# A minibinder at the surface of N-alpha-acetyltransferase 60

The surface covered by this binder on N-alpha-acetyltransferase 60, from Actinomycetaceae, has three parts: a helix exposing small side chains, a set of strands mixing charged and hydrophobic residues, and an arginine-bearing loop. The binder, 86 residues long, meets them mainly through its first two helices.

Target sequence: MSLDPAPVVLTAANLEQVLHFEQQVFPKADQWSRASWIAELSSPNRIHFGMFARDVLIAAAGASINEVADVLTIGVLPEYRGRGIAGALLDHLLQVLRSARFFTPSQVHYLMPLEGDRAMADPASASDTSSEDVSQSVAGIERSQRRVSGVMLEVRASNASAIGLYGLRGFKQIARIPRYYRAPSEEAVVMELGL

Starting binder: MTKEEIQDLLDQIEDKLDEMLEELDNSDDEDSIVKIGNILQKYHIVRRLYRKLYSGSLDEDDEERIRELMEFDDEDVSDIDHPYKQ

Predicted complex (target, then binder):
């Protein structure tokens, strides 16, 4: 319990570890390509975290950044499941999302330190990047920073473990989408958390 | 249109995005990475339209957006995420 590895930001340097992890965690039909992972790991409007045990990636989670963020993926190696690792990683991801500030999703910074050199923000630096004192006739686009106000996700209706995990963190079911998933065809449960 | 008809259109758009993404998977050039990013942005729009459809908030502007997505090509820069997994 007290020895959970600290989550670290995943970057392109972790590509091979991520691809190997994905092969062990997700069915082939759900796996992202190498090129898709390069885009995910290099895009400023995305954030991905991993937990490592002795240089082995044992858990990973990631989200897209916008005013409503989307949880894109979360997984734990089978032999490491049942230990609260997914929940700890999700808690870290949500904490990071609460700290995100941006003018556009391509210019995100975080008001908390991040392991793995993605830590851009400290309070003094972030406090001067968006000022409401410049004049305007429309909502203060140039002067105001946006933040993540909510988090949404879809999950297979049969994935009771994931639904339970999200429910314990305060996510609420808000809709069901028939035939959303493929291979096999399955209903999605849409869940939302306000931040 | 009915919910079923709208969902069938969204499914068709997603099928096209899947095909486009698969065609680009085997390319490492910089142009292909940009195109993949644009496709991922289109998945995001499709994902939000599914949510609006089944939350009851889909409107006529959204239906026009769907028609526009039916006609896109891989150079469009609309915002879209790739398929989600858990």
């Amino acid at each position: 319990m007290s020895l959970d590895p600290a989550p670290v930001v995943l970057t392109a340097a972790n590509l091979e570890q991520v691809l190997h992890f994905e092969q062990q965690v997700f069915p082939k039909a759900d796996q992202w390509s190498r090129a898709s992972w390069i885009a995910e790991l290099s895009s400023p409007n995305r954030i991905h975290f991993g937990m490592f045990a002795r240089d082995v990636l044992i858990a990973a989670a990631g989200a897209s950044i916008n005013e409503v963020a989307d949880v894109l993926t979360i997984g734990v190696l089978p032999e490491y499941r049942g230990r609260g690792i997914a929940g700890a990683l999700l808690d870290h991801l949500l904490q990071v999302l609460r700290s995100a500030r941006f003018f556009t999703p391509s210019q995100v910074h975080y008001l908390m330190p991040l392991e793995g050199d993605r830590a851009m923000a400290d309070p003094a630096s972030a406090s001067d990047t968006s000022s409401e004192d410049v004049s305007q006739s429309v909502a203060g686009i140039e002067r105001s920073q946006r933040r993540v106000s909510g988090v949404m996700l879809e999950v297979r209706a049969s994935n009771a473990s994931a639904i339970g995990l999200y429910g314990l963190r305060g996510f609420k079911q808000i809709a069901r989408i028939p035939r959303y998933y493929r291979a096999p065809s399955e209903e999605a449960v849409v869940m939302e958390l306000g931040l | 249109m009915t919910k079923e008809e709208i969902q069938d259109l969204l499914d068709q758009i997603e099928d096209k995005l899947d095909e486009m993404l698969e065609e680009l998977d085997n390319s490492d050039d910089e142009d292909s990475i940009v195109k993949i990013g644009n496709i991922l942005q289109k998945y995001h729009i499709v994902r939000r339209l599914y949510r609006k459809l089944y939350s009851g908030s889909l409107d006529e502007d959204d239906e026009e957006r769907i028609r526009e997505l039916m006609e896109f090509d891989d150079e469009d820069v609309s915002d879209i995420d790739h398929p989600y997994k858990q």

All structures and binding outcomes here are computed predictions rather than measurements. Each trial modifies the best design so far and is compared with it.

## The target's helix and the hydrophobic patch

Trial 1 makes D25A+L40R. D25, on the binder's first helix, rests against target S33 and hydrogen bonds to it, while L40, on the second, only brushes target A39, E40 and R46. The pair is predicted to benefit binding and is carried forward. A25 gives up the hydrogen bond, but R40 lies against target W32, hydrogen bonds to S36 and forms a salt bridge with E40. These contacts may help, although the gain could equally come from removing the aspartate.

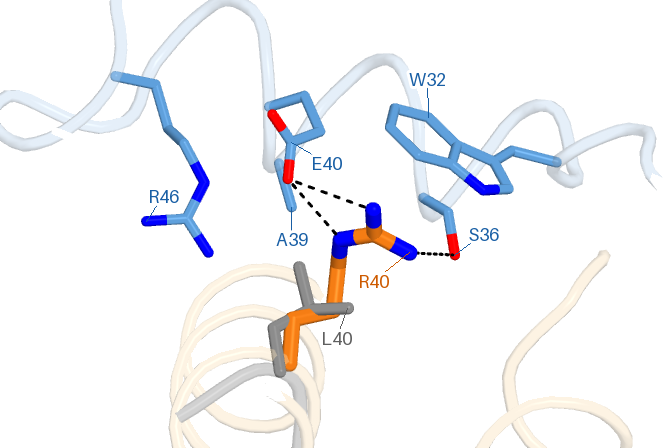
L40R, with the old side chain in gray, the new one in orange, and target W32, S36, A39, E40 and R46 in blue. In every panel, a dashed line is a polar contact in that particular model; only those that persist from model to model count as bonds in the text.

Trial 2 makes L24T+I33V. Binder L24 grazes target A35, and I33, on the second helix, sits against target I38 and A39. With these changes, the modelled grip is worse. T24 has no lasting contact, while V33 touches target A35, I38 and A39. Both changes remove hydrophobic bulk, and either could be responsible.

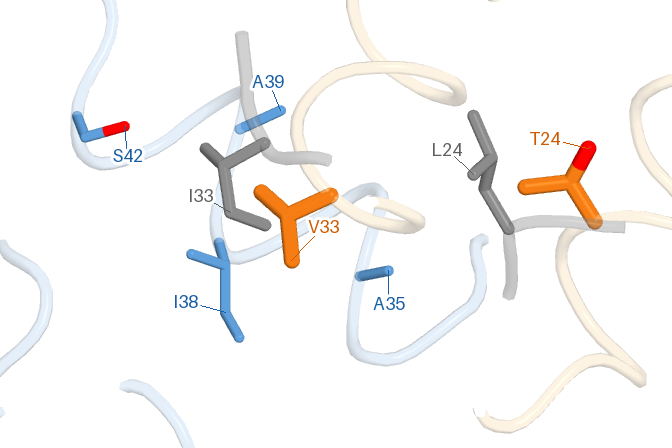
L24T+I33V beside target A35, I38, A39 and S42.

Trial 3 makes I33V alone, shortening the side chain that meets target I38 and A39. Predicted affinity is lower, so isoleucine stays. Valine reaches the same two residues, perhaps filling the space less completely. Elsewhere, binder D11 loses its salt bridge to target R182.

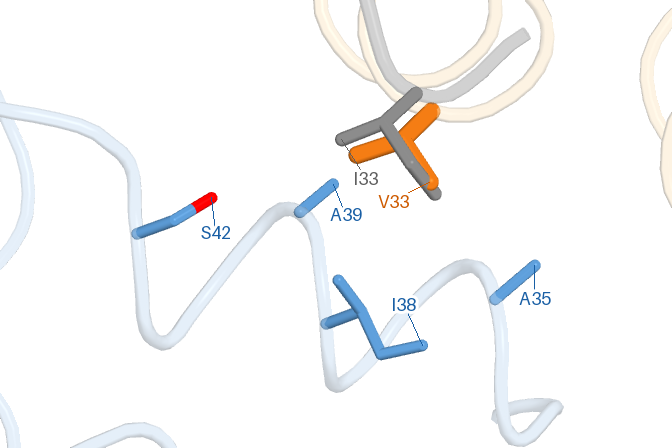
I33V beside target A35, I38, A39 and S42.

Trial 4 makes A25G+Y54E. Binder A25 lightly touches target S33 and A35, while Y54, far along the second helix, covers a hydrophobic patch at target I177 and P178. Against the best design so far, the pair is predicted to lose by a wide margin. The binder adopts a different pose, with the G25 backbone hydrogen bonding to target R182 and E54 making no stable contact. A carboxylate is a poor partner for a nonpolar patch, and glycine can destabilize a helix, so both may contribute.

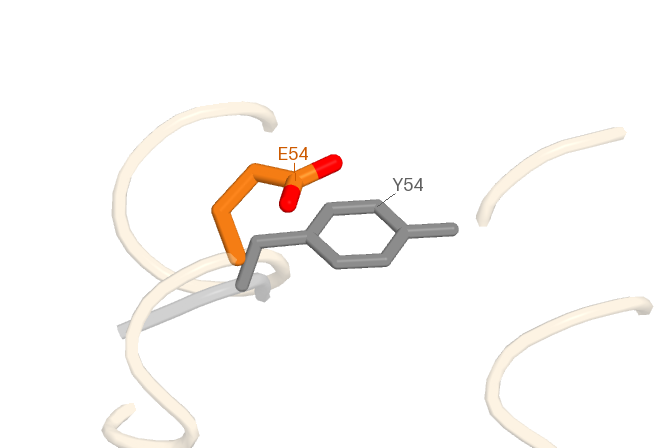
Y54E, with the old binder superimposed on the new pose and no target residue near enough to draw.

## The strands and the arginine-bearing loop

Trial 5 makes Q41E, at a second-helix residue that just reaches target N45. The change raises predicted affinity and is kept. E41 hydrogen bonds to target N45 and forms a salt bridge with R46, suggesting that a negative charge suits this basic spot. Binder R48 also gains a salt bridge to target D70, while binder D11 loses one to target R182.

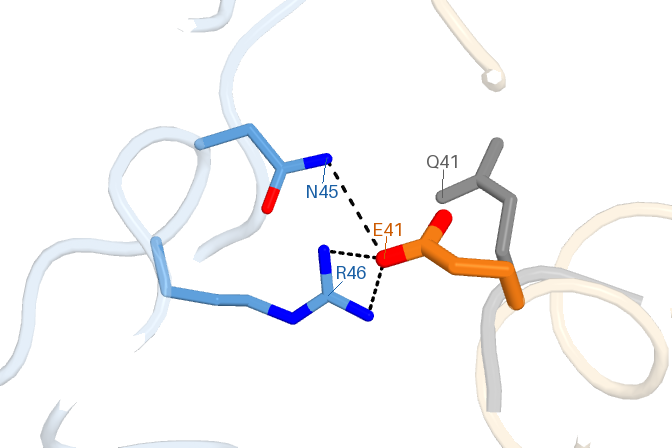
Q41E beside target N45 and R46.

Trial 6 makes Y50F+P83Y. Binder Y50, on the second helix, lies against target I177 and Y180, whereas P83, in a loop, has no regular partner. The resulting binder is expected to bind more loosely. F50 retains I177 but loses Y180, and Y83 also finds no partner. The missing hydroxyl at position 50 is a plausible cause, though an indirect effect of the loop change cannot be excluded.

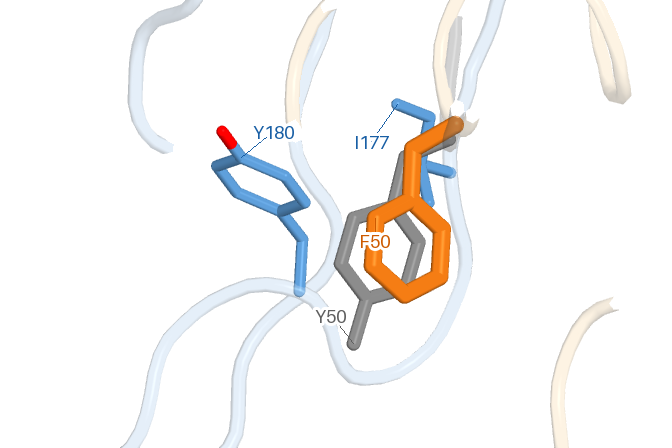
Y50F beside target I177 and Y180.

Trial 7 makes D11M+Y54M. Binder D11, on the first helix, now only skims target R182, and Y54 covers target I177 and P178. The pair is predicted to be detrimental to binding. M11 rests against target R179, but M54 keeps only a faint contact with A175, and binder R48 loses its bridge to target D70. Uncovering the hydrophobic patch may cost more than the new contact supplies.

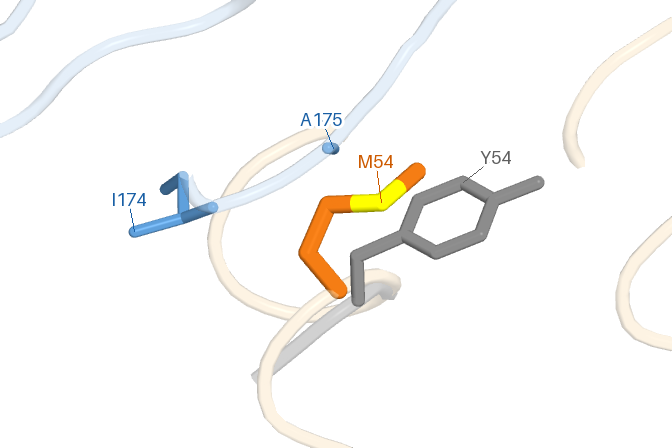
Y54M near target I174 and A175, with the old binder superimposed on the new pose.

Trial 8 makes E41D+Y54P. Binder E41 engages target N45 and R46, and Y54 again starts on target I177 and P178. With this pair, the computed grip is weaker. D41 preserves both interactions, but the pose shifts, P54 meets target A175 and I177, and binder D8 gains a salt bridge to target R179. Proline is the likelier cause, since it removes the aromatic ring and tends to distort helices.

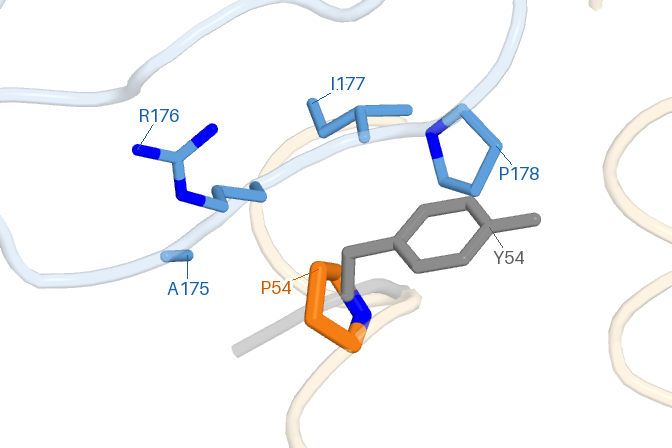
Y54P beside target A175, R176, I177 and P178.

Trial 9 makes D15N, neutralizing a first-helix residue that forms a salt bridge with target R182. Predicted affinity is about the same, and the change is not kept. N15 hydrogen bonds to the same arginine, which apparently compensates for the lost charge pair.

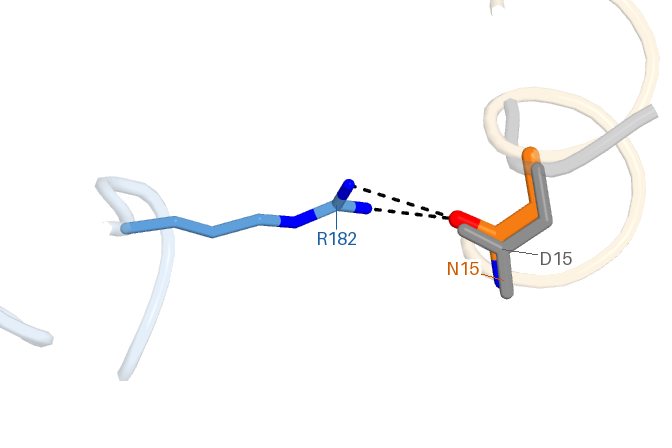
D15N beside target R182.

Trial 10 makes S55M, where the binder's serine makes glancing contact with target I174 and A175. The variant is predicted to win on binding and becomes the best design so far. M55 settles against I174, probably extending the hydrophobic contact made by its neighbour, binder Y54.

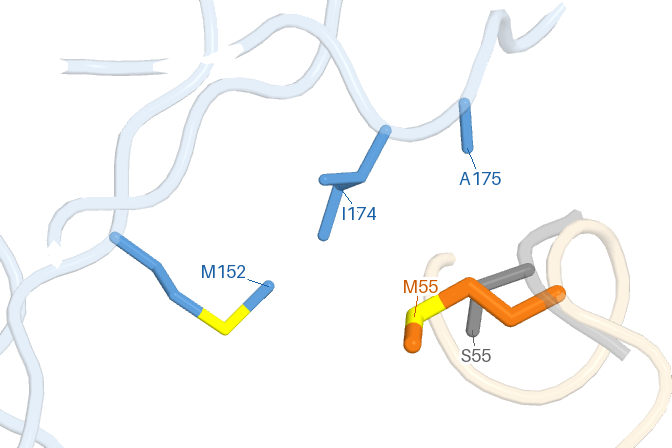
S55M beside target M152, I174 and A175.

## The two flanks of the interface

Trial 11 makes Q7H+R40L. Binder Q7 hydrogen bonds to the backbone of target P178. Binder R40 touches target W32 and S36 and pairs with E40, but lies near the similarly charged R46. The changes leave predicted affinity about unchanged and are not adopted. H7 lies against target P178 and R179, and L40 against A39 and R46. Binder D8 gains a bridge to target R179, binder I36 gains target A39, and binder I33 loses target A35 and A39. Relief of repulsion and new packing may offset the losses, so arginine does not appear indispensable here.

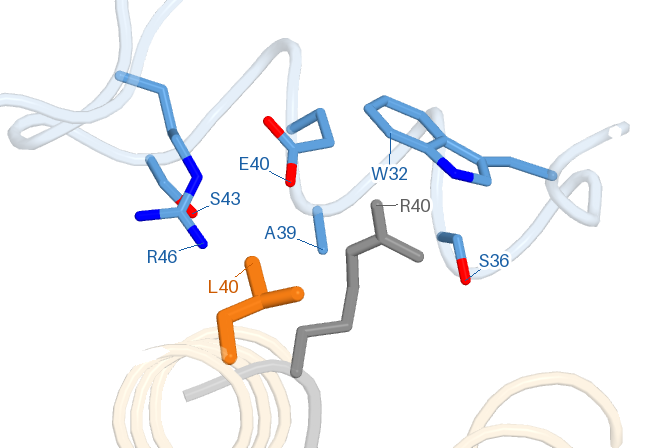
R40L among target W32, S36, A39, E40, S43 and R46.

Trial 12 makes I36V, trimming a second-helix residue that rests on target A35 and S36. The binder is now expected to bind more tightly, and the change is carried forward. V36 keeps both contacts and adds target A39, while binder A25 gains a hydrogen bond from backbone to backbone with target A35. The smaller side chain may let the helices approach more closely.

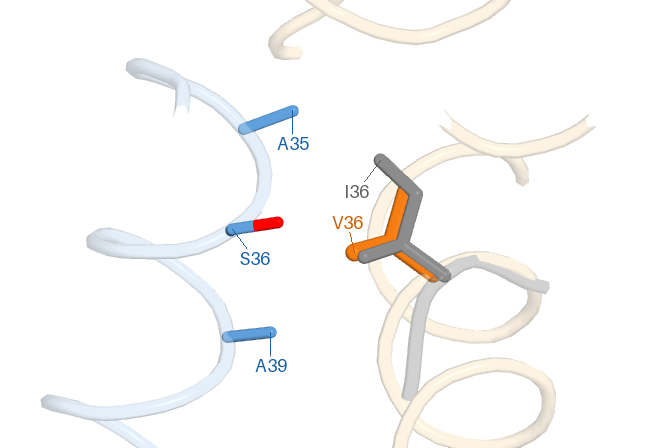
I36V beside target A35, S36 and A39.

Trial 13 makes E14V, replacing another first-helix acid that pairs with target R182. The change is predicted to be roughly neutral for binding, and glutamate stays. V14 scarcely reaches the arginine, but neighbouring binder acids may make this one bridge dispensable.

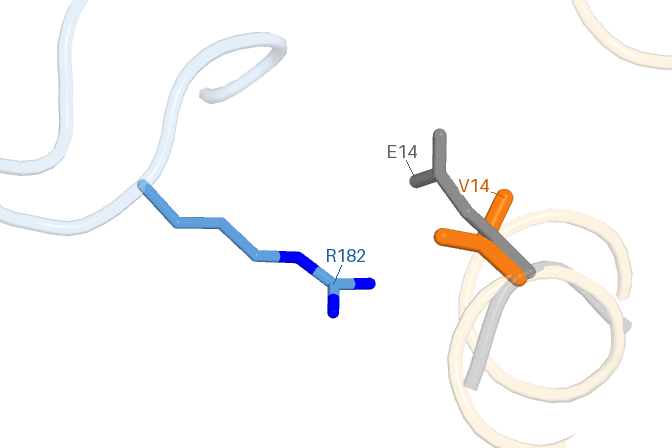
E14V beside target R182.

## The central strands and their surroundings

Trial 14 makes R51Q. Binder R51, on the second helix, forms salt bridges with target D70 and E154 and lies against M152 and V190. With glutamine, the modelled grip is worse. Q51 retains M152 and hydrogen bonds to E154, but both bridges disappear. Binder H44 also exchanges its contacts with target R46 and L72 for one with D70. This acidic site seems to favor a long, positively charged side chain.

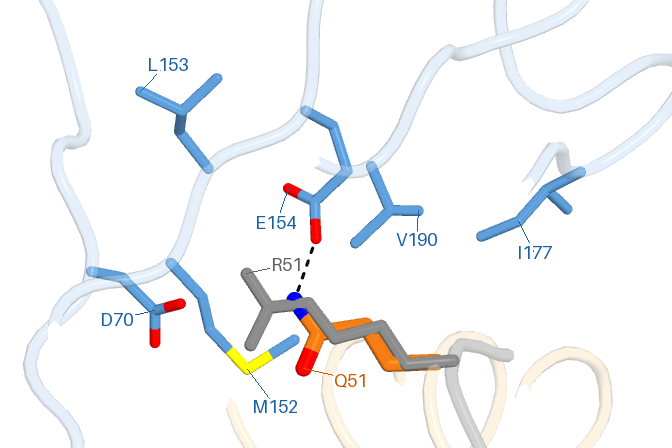
R51Q among target D70, M152, E154 and V190.

Trial 15 makes G37K+H44L, both on the second helix. Binder G37 hardly reaches target A39, while H44 hydrogen bonds to target R46 and sits against it and L72. Predicted affinity is higher, and both changes are kept. K37 lies along target A39 and S42, hydrogen bonding to the serine's side chain and backbone, whereas L44 only grazes target R46, S64, D70 and L72. The lysine's reach is a plausible explanation, but neither change is tested alone.

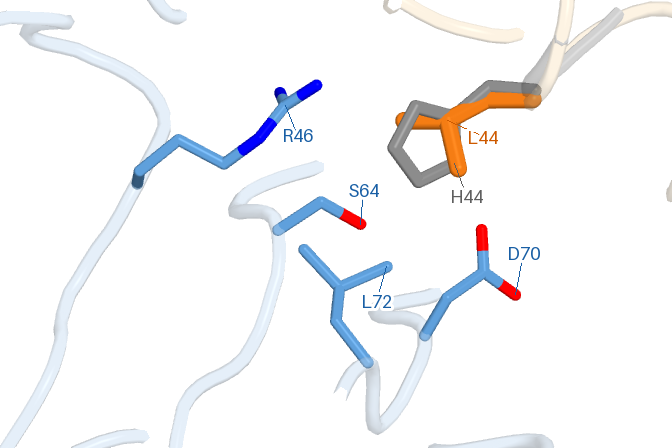
H44L among target R46, S64, D70 and L72.

Trial 16 makes I66V, at a residue of the binder's third helix with no sustained target contact. It is predicted to tie with the best design so far and is not kept. V66 likewise stays off the target, consistent with a conservative change outside the interface.

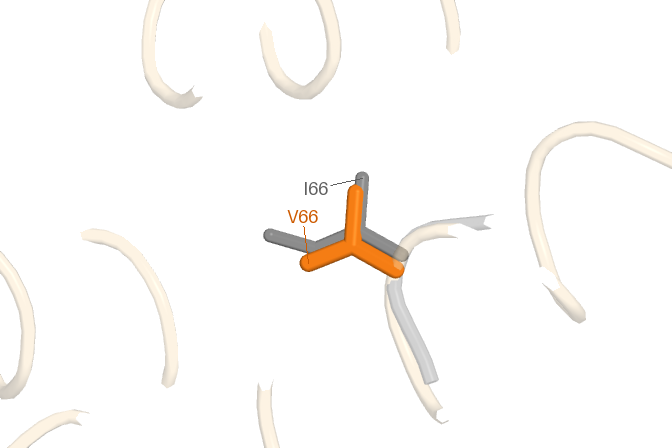
I66V, with no target residue near enough to draw.

## The interface as a whole

The best design overall comes from trial 15 and carries D25A+I36V+G37K+L40R+Q41E+H44L+S55M. It is predicted to bind far better than the starting design, with a confidently modelled interface.

Final binder: MTKEEIQDLLDQIEDKLDEMLEELANSDDEDSIVKVKNIREKYLIVRRLYRKLYMGSLDEDDEERIRELMEFDDEDVSDIDHPYKQ

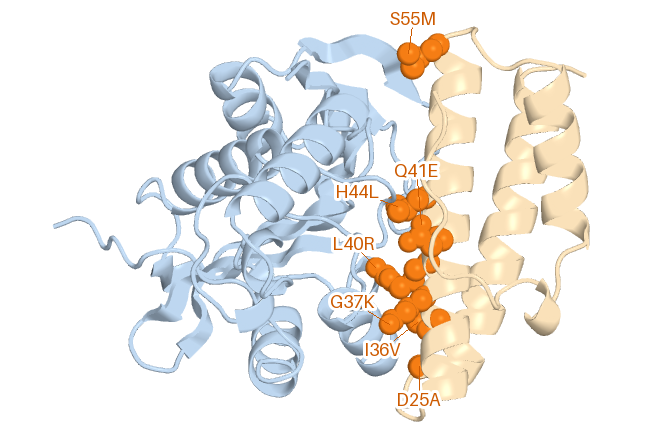
The final complex, with the target in pale blue, the binder in pale orange and side chains that differ from the start as orange spheres.

The predictions favor a binder whose second helix matches each part of the surface in turn. Against the target's helix, they favor isoleucine at binder position 33 and the smaller valine at 36, so the same trimming has opposite effects one turn apart. Binder K37 and R40 add polar contacts there, although each arrives with another change. Across the strands, they favor an acid at 41 facing target R46 and arginine at 51 facing target D70 and E154, with binder R47 also pairing with E154. At the hydrophobic patch, they favor methionine at 55 against target I174 and, less certainly, tyrosines at 50 and 54 around target I177.

On the first helix, binder D8, D11, E14 and D15 complement target R179 and R182, and losing a single charge at 14 or 15 is tolerated. The predictions argue against shortening binder I33, exchanging R51 for glutamine, or replacing Y54 with glutamate, methionine or proline. Those three replacements each accompany a second change, but every variant lacking that aromatic ring is predicted to bind less well.